A nanobody against a Streptomyces gamma carbonic anhydrase family protein

The binder covers a helical stretch of this Streptomyces gamma carbonic anhydrase family protein, from Asp149 to Asp164, and nearby loops bearing Arg54, Asp80 and Arg97. The surface is largely acidic, with scattered arginines. All structures and outcomes here are computed from models of the interface rather than measured.

Target sequence: MIHHYQGRVPDVSPTAYVAPSADLIGAVTVADQASIWFQAVLRADQNEIRIGARSNVQDGTVIHCDTSQWHGRPVVIGEDVTIGHKVHLHGCTIGDRCVVGSGSVVMDGADLPPYTFVAVGSVVRPNYSPKPGMLLVGNPARALRPLTDDERDYIERASDSYLDLAKNYSERTD

Starting nanobody: DVQLQASGGGSVQAGGSLRLSCVASQNINSFDSVGWYRQVPGSQRERVALISNYGTRYAGSVEGRFTISRDNAKNSIYLQMNNLKPEDSAVYYCRARGSGKYWGQGTQVTVSS

Predicted starting complex, target first:
């Protein structure tokens, strides 16, 4: 559901898919071919949330950010990113071609460079920024090792699979 | 058993152009995706350009300067590289992916300032 808030209106590309049970509030931008899945909540009532092209935000994920007046930061998600189920993102930046595994938490000021893979159930602490191309694991998450070629390939395939799913869901007749 | 043969590398001054070619030993229509990757010593390979069922994609650093294409009749994949910069210097690899993943041998591109 699209919610206006204090003159801020979600800006959703015509080619994006937003599930009926997702809630987008305020200054949310959803770029071309991106998808927002069931029961996701993107609440941009104090700052902005930007979802890059071909990125997916899976079921039950919650995204929020604090006002810049209190040093809060927007949530910026790059292109070809996969945000798994029931993820919590708060005031963070996620670069292109990242995966944030289901059930993970990514906190304020975290800055994930391209090809970061956050393992399921990990907690990325505030202001953390690893080198590009790393697997992050744990609570608090640490850079365990560089991604393998297969893991980089998985990231690319995961994004592509959600393009196909989003197209199929967009073409449903009620 | 799929073999990919890359060629077209060389030395060029900044601002110049090169065209990389990659010839496959079998019909490239059988692959889900074909693309070009590059690697600088000490780093992992990075994707430069890709053709897949979902369209053509480019790394942000090369968008507008590089063009990937394919010629199915010649089983060939091309990378046209224009306005080359020193940071484009790398070994370039073609890749095809279908039931398996297949890599060409690299071709060196060196861009001098």
């Amino acid at each position: 559901m699209i919610h206006h808030y204090q003159g801020r209106v979600p800006d959703v590309s015509p080619t994006a898919y937003v599930a009926p049970s997702a809630d987008l509030i305020g200054a949310v931008t959803v770029a071309d071919q991106a998808s927002i899945w069931f029961q996701a909540v993107l609440r941009a009532d104090q700052n902005e949330i930007r979802i890059g092209a071909r990125s997916n935000v899976q079921d039950g994920t919650v995204i929020h950010c604090d006002t810049s007046q209190w040093h809060g930061r927007p949530v910026v998600i790059g292109e070809d990113v996969t945000i798994g189920h029931k993820v919590h993102l708060h005031g963070c930046t996620i670069g292109d071609r990242c995966v944030v595994g289901s059930g993970s938490v990514v906190m304020d000021g975290a800055d994930l460079p391209p090809y970061t893979f956050v393992a399921v159930g990990s907690v990325v602490r505030p202001n953390y920024s690893p080198k590009p191309g790393m697997l992050l694991v744990g609570n608090p998450a640490r850079a365990l090792r560089p991604l393998t070629d297969d893991e980089r390939d998985y990231i690319e395939r995961a994004s592509d699979s959600y393009l196909d799913l989003a197209k199929n869901y967009s073409e449903r007749t009620d | 058993d799929v073999q990919l043969q890359a060629s077209g590398g060389g030395s060029v001054q900044a601002g110049g152009s090169l065209r990389l070619s990659c010839v496959a030993s079998q019909n490239i229509n059988s692959f889900d995706s074909v693309g070009w990757y590059r690697q600088v010593p000490g780093s992992q390979r990075e994707r430069v350009a890709l053709i897949s069922n979902y369209g053509t994609r480019y790394a942000g650093s090369v968008e507008g300067r590089f063009t990937i294409s394919r010629d199915n009749a010649k089983n060939s994949i091309y990378l046209q590289m224009n306005n080359l910069k020193p940071e484009d210097s790398a070994v370039y690899y073609c890749r095809a992916r279908g039931s398996g993943k297949y890599w060409g041998q690299g071709t060196q591109v060196t861009v001098s300032s």

Residues are numbered sequentially along each chain, without an antibody numbering scheme. Each step mutates the incumbent, the best nanobody so far, and is compared with it. The first incumbent is the starting nanobody, which has no reliably modelled pose.

Step 1. How do Ser52Arg, Tyr54Ser and Arg97Asp affect binding? Prediction: Neutral. Two CDR2 changes and a CDR3 charge reversal leave the pose uncertain, so there are no dependable contacts to compare. The incumbent stays.

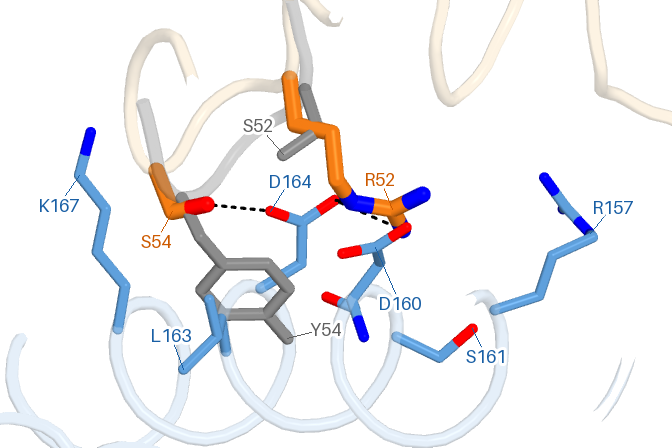
Tyr54Ser and Ser52Arg near target Arg157, Asp160 and Asp164, with the old binder laid onto the new pose, old side chains gray, new ones orange and target residues blue. Here and below, any dashes link polar atoms that lie close in one sampled model; a bond that most other predictions lack is treated as absent in the text.

Step 2. True or false: Tyr54Phe strengthens binding. Prediction: False; binding gets weaker. This CDR2 mutation removes a hydroxyl and keeps the ring. Neither version docks convincingly, so contacts cannot explain the decline, and the mutation is dropped.

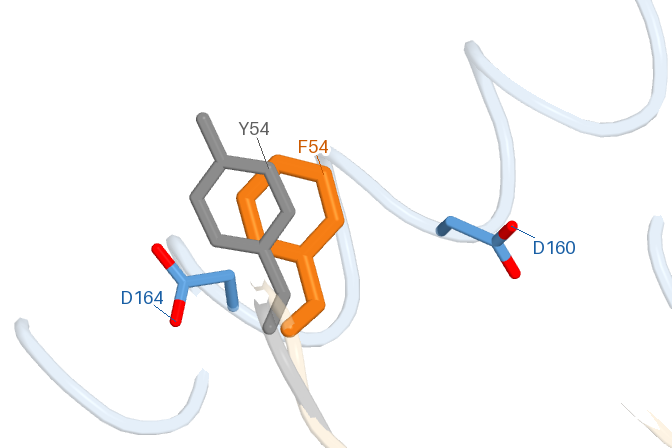
Tyr54Phe near target Asp160 and Asp164, with the old binder laid onto the new pose.

Step 3. Are Tyr54Leu, Arg57Lys and Lys101Gln bad news for binding? Prediction: Yes, binding suffers. CDR2 loses a ring and a guanidinium group, and CDR3 a positive charge. With the pose still unresolved, the cause is unclear. None is kept.

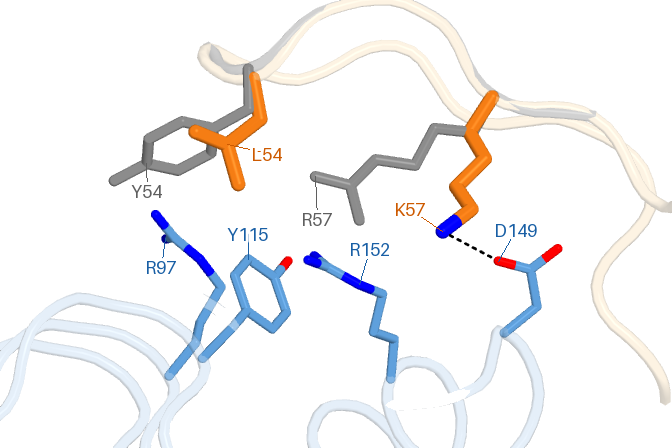
Arg57Lys and Tyr54Leu with target Arg97, Tyr115, Asp149 and Arg152, the old binder laid onto the new pose.

Step 4. What is the effect of Asn29Ser, Tyr54His and Lys101Tyr? Prediction: Positive. A credible pose emerges. Binder His54 rests against target Asp160 and Leu163 and hydrogen-bonds to Asp164. Binder Tyr101 lies on target Asp153 and hydrogen-bonds to its backbone, while Ser29 in CDR1 makes no lasting contact. Both rings combine packing with a hydrogen-bond donor, which plausibly suits an acidic helix, but no single mutation can be credited. All three enter the incumbent.

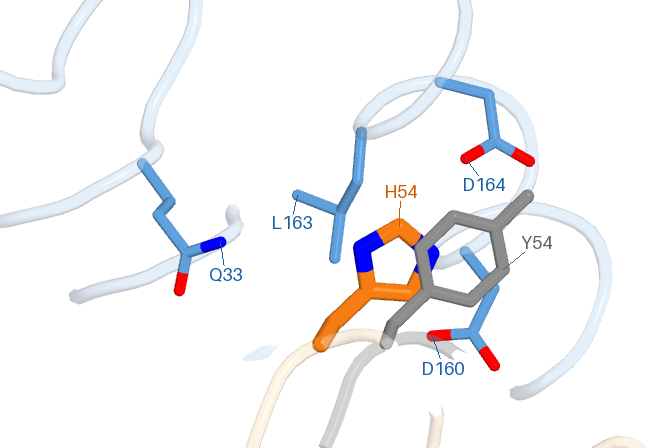
Tyr54His with target Gln33, Asp160, Leu163 and Asp164.

Step 5. True or false: Arg57Tyr strengthens binding. Prediction: False; binding gets much weaker. Binder Arg57, in CDR2, forms salt bridges with target Asp80 and Asp160 and leans on target Arg54 despite their like charges. With tyrosine the pose becomes unreliable, probably because a neutral ring cannot hold those carboxylates. Arg57 stays.

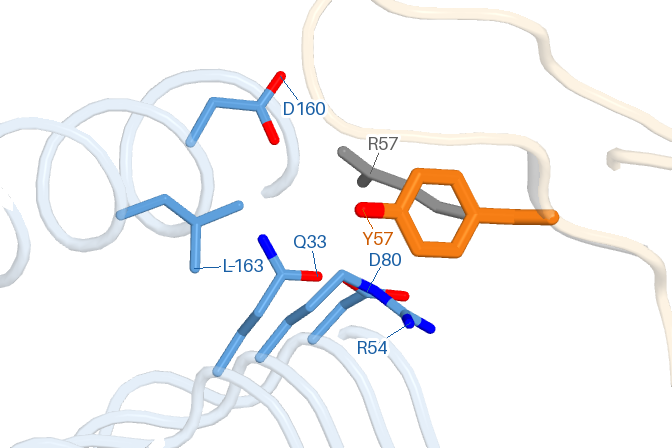
Arg57Tyr laid onto the earlier pose, near target Arg54, Asp80 and Asp160.

Step 6. Is Arg97Ser bad news for binding? Prediction: No, good news: binding rises. Binder position 97, in CDR3, trades a salt bridge with target Asp160 for hydrogen bonds to Asp153 and Arg157. Binder Tyr101 gains contacts with target Asp149 and the Asp150 backbone, while binder Gln44 loses its bond to the target's Leu147 backbone. The small side chain may let the loop settle differently in this sequence context. Ser97 joins the incumbent.

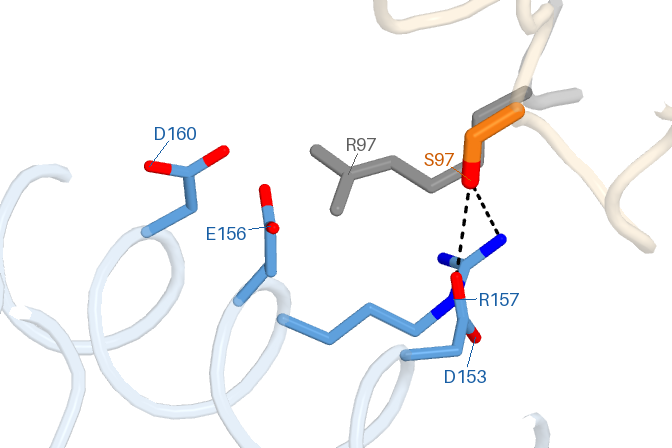
Arg97Ser with target Asp153, Glu156, Arg157 and Asp160.

Step 7. How does Gly98Ser affect binding? Prediction: Negative. The backbone of binder Gly98 hydrogen-bonds to target Arg157, whereas serine holds no stable contact. Binder Ser97 also lets go of target Asp153, and Tyr101 of target Asp149. New framework contacts, including a salt bridge from binder Arg45 to target Asp149, apparently do not compensate. Gly98 stays.

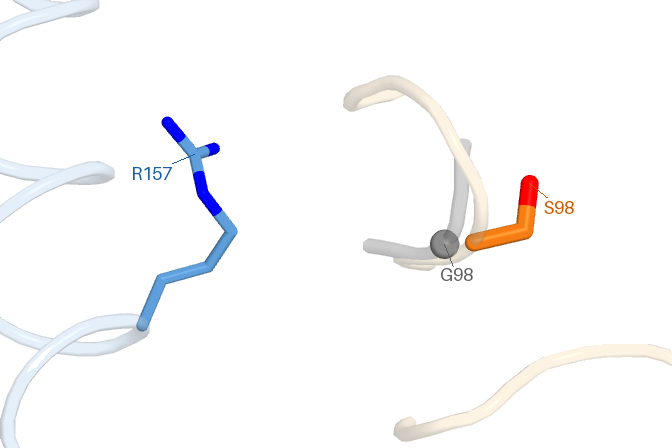
Gly98Ser beside target Arg157.

Step 8. True or false: Arg57Tyr, Gly100Leu and Tyr101Leu strengthen binding. Prediction: False; binding weakens sharply. No trustworthy pose remains. Binder Gly100 has no regular contact to lose, but Tyr101 lies across target Asp149, Asp150 and Asp153 and hydrogen-bonds to Asp150, which a leucine side chain cannot do. Since Arg57Tyr alone upsets the pose, the leucines cannot be judged separately. All three are discarded.

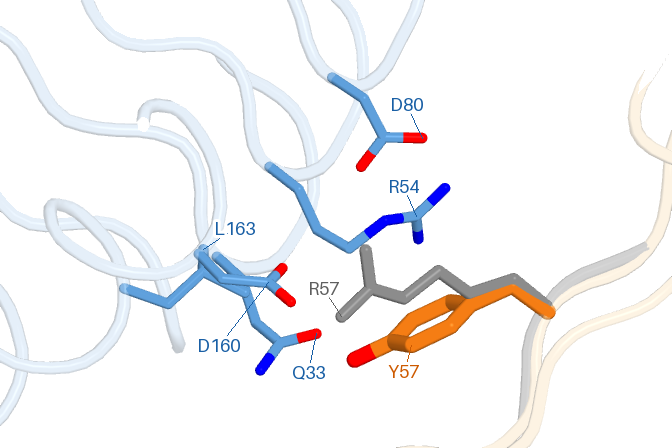
Arg57Tyr laid onto the earlier pose, with target Arg54, Asp80, Asp160 and Leu163.

Step 9. Are Arg57Asn and Gly100Thr bad news for binding? Prediction: Yes, binding suffers badly. The model no longer places the binder with confidence. Asparagine is polar but short and uncharged, so losing the salt bridges to target Asp80 and Asp160 is the likely cause, though Thr100 may contribute. Neither is kept.

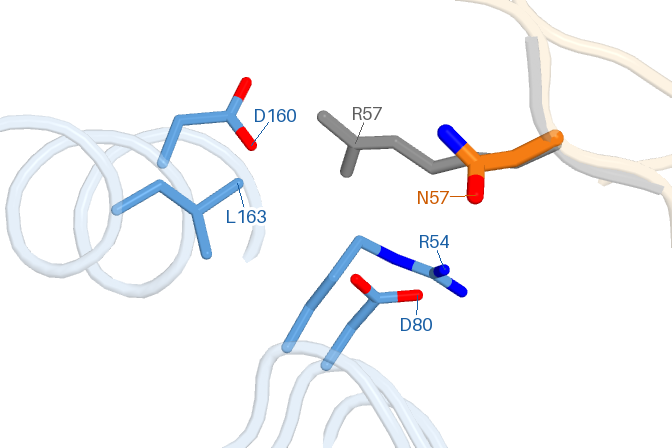
Arg57Asn laid onto the earlier pose, near target Arg54, Asp80 and Asp160.

Step 10. What is the effect of Gly98Arg? Prediction: Negative. As with serine, the backbone bond to target Arg157 disappears, along with binder Ser97's bond to target Asp153 and Tyr101's packing on target Asp149. Two very different side chains cost the same contacts, suggesting that CDR3 needs glycine's compactness or backbone freedom here. The incumbent stays.

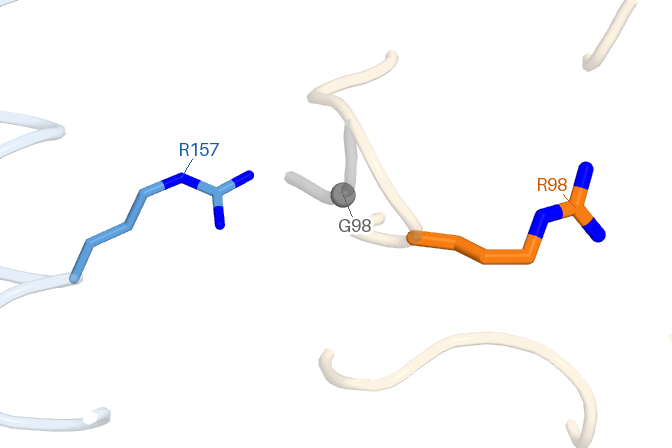
Gly98Arg beside target Arg157.

Step 11. True or false: Arg95Lys and Gly100Asp strengthen binding. Prediction: True, binding improves. In CDR3, Lys95 keeps the arginine's salt bridge to target Asp153, and Asp100, like the glycine, has no persistent partner. In the framework, Tyr37 gains packing on target Glu156, while Arg47 loses packing on target Arg97. These small shifts do not clearly explain the gain or assign it to either mutation. Both are carried forward.

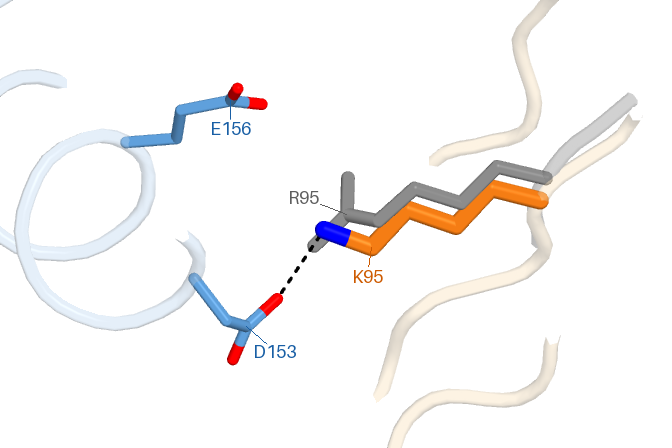
Arg95Lys with target Asp153 and Glu156.

Step 12. Are His54Tyr and Lys95Arg bad news for binding? Prediction: Yes, binding falls steeply. Restoring these starting residues leaves the pose in doubt. Binder Arg95 pairs with target Asp153 in an earlier incumbent, so suspicion falls on position 54, where tyrosine may be too long to copy histidine's fit against target Leu163 and Asp164. Neither mutation is kept.

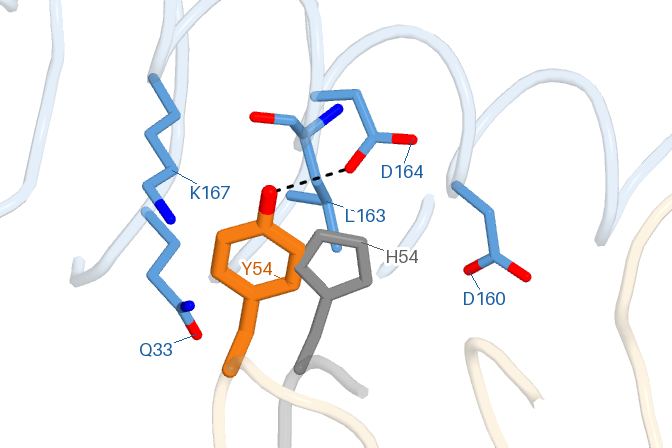
His54Tyr near target Asp160, Leu163, Asp164 and Lys167.

Step 13. How does Ser97Arg affect binding? Prediction: Positive. Binder position 97 gives up its hydrogen bond to target Asp153, regains the salt bridge to Asp160 and lies against Arg157 despite the shared charge. Binder Gly98 gains a backbone bond to target Arg157. This reverses step 6, yet both steps help; the intervening Lys95 and Asp100 presumably change what suits the loop. Arg97 returns to the incumbent.

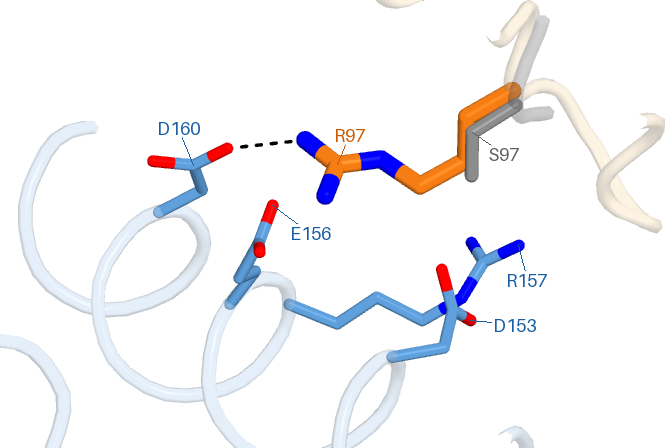
Ser97Arg with target Asp153, Glu156, Arg157 and Asp160.

Step 14. True or false: Arg57Tyr, Arg97Leu and Ser99Phe strengthen binding. Prediction: False; binding gets far weaker. Both binder arginines that pair with target Asp160 become neutral, and a bulky ring replaces Ser99, which only grazes target Arg157. The pose turns uncertain, as it does with Arg57Tyr alone, so the other mutations' share is unknown. The incumbent stays.

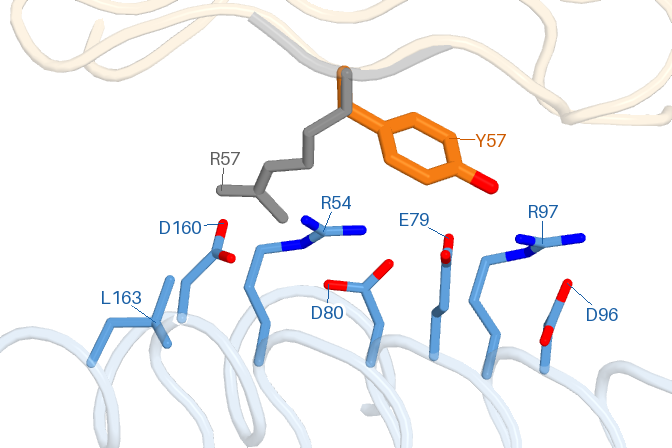
Arg57Tyr laid onto the earlier pose, with target Arg54, Glu79, Asp80 and Asp160.

Step 15. Are Arg97Trp and Tyr101Pro bad news for binding? Prediction: Yes, binding suffers heavily. No dependable pose survives. Tryptophan cannot form the salt bridge to target Asp160, and proline stiffens CDR3 while removing the ring and hydroxyl that serve the patch around target Asp150. Either could be responsible, and both are dropped.

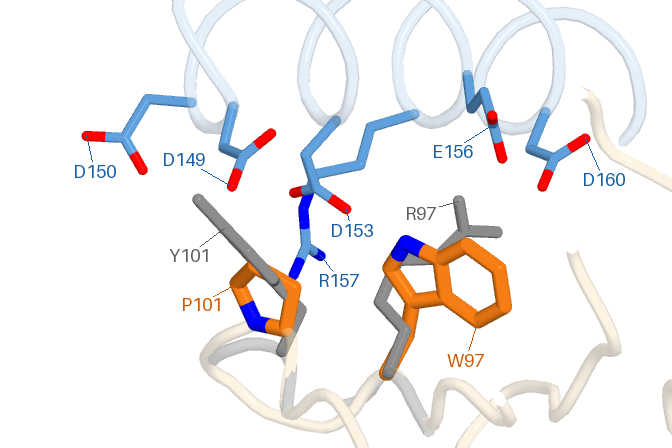
Arg97Trp and Tyr101Pro laid onto the earlier pose, near target Asp149, Asp150, Asp153, Arg157 and Asp160.

Step 16. What is the effect of His54Asp and Arg57Thr? Prediction: Strongly negative. The binder's placement becomes unreliable. Aspartate puts a negative charge where histidine bonds to target Asp164, and threonine gives up the salt bridges to target Asp80 and Asp160. CDR2 probably now repels the acidic surface, though the two effects cannot be separated. The incumbent stays.

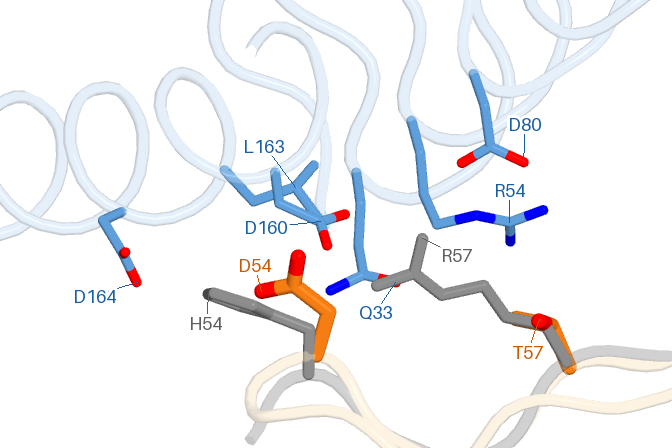
His54Asp and Arg57Thr laid onto the earlier pose, near target Asp80, Asp160, Leu163 and Asp164.

Step 17. True or false: His54Asn, Asp100Gly and Tyr101Ile strengthen binding. Prediction: False; binding gets much weaker. Binder Asn54 merely brushes target Asp164, and position 100 loses its faint touch on target Arg157. Ile101 still covers target Asp149, Asp150 and Asp153, but without tyrosine's hydrogen bonds. The pose shifts, and binder Arg47 abandons target Asp80 and Glu156 for Asp160. Losing hydrogen bonds at both ends of the helical stretch may explain the slip. None is kept.

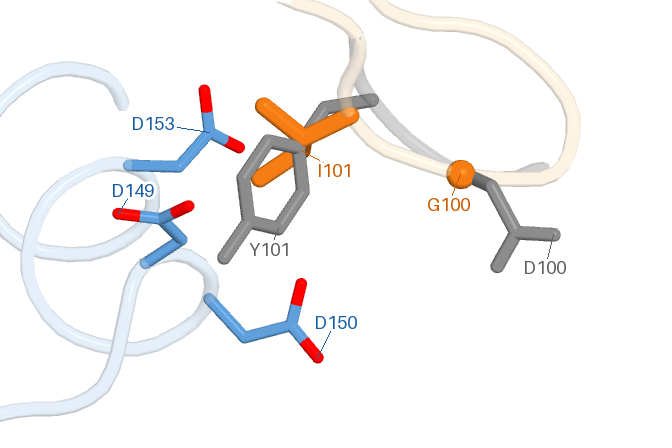
Tyr101Ile and Asp100Gly near target Asp149, Asp150 and Asp153, with the old binder laid onto the new pose.

The best design is the step 13 incumbent, carrying Asn29Ser, Tyr54His, Arg95Lys, Gly100Asp and Lys101Tyr. It has a confidently modelled interface and is predicted to bind far better than the start.

Final nanobody: DVQLQASGGGSVQAGGSLRLSCVASQNISSFDSVGWYRQVPGSQRERVALISNHGTRYAGSVEGRFTISRDNAKNSIYLQMNNLKPEDSAVYYCKARGSDYYWGQGTQVTVSS

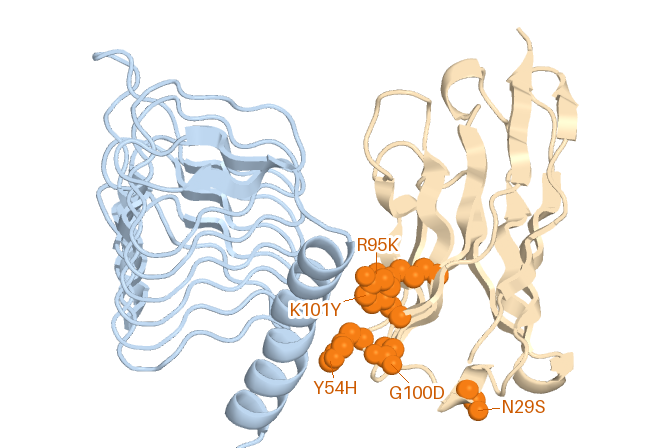
The final complex, with the target pale blue, the binder pale orange and side chains that differ from the start as orange spheres.

What does this target want from a binder? The predictions favor positive side chains placed against its carboxylates: binder Arg57 at target Asp80 and Asp160, Lys95 at Asp153, and framework Arg47 at Asp80 and Glu156. Binder position 97 depends on context, with arginine reaching target Asp160 preferred alongside Lys95 and Asp100.

They also favor rings that both pack and hydrogen-bond, with binder His54 at target Leu163 and Asp164, and binder Tyr101 across target Asp149, Asp150 and Asp153. Glycine at binder position 98 allows a backbone bond to target Arg157. The unmutated framework adds hydrogen bonds from Tyr37 to target Glu156, and from Gln44 and the Arg45 backbone to target Arg152.

The models argue against neutral replacements for binder Arg57 and against a side chain at position 98. Replacing His54, or putting a nonpolar residue at 97 or 101, also looks unfavorable, although that evidence comes only from combined mutations.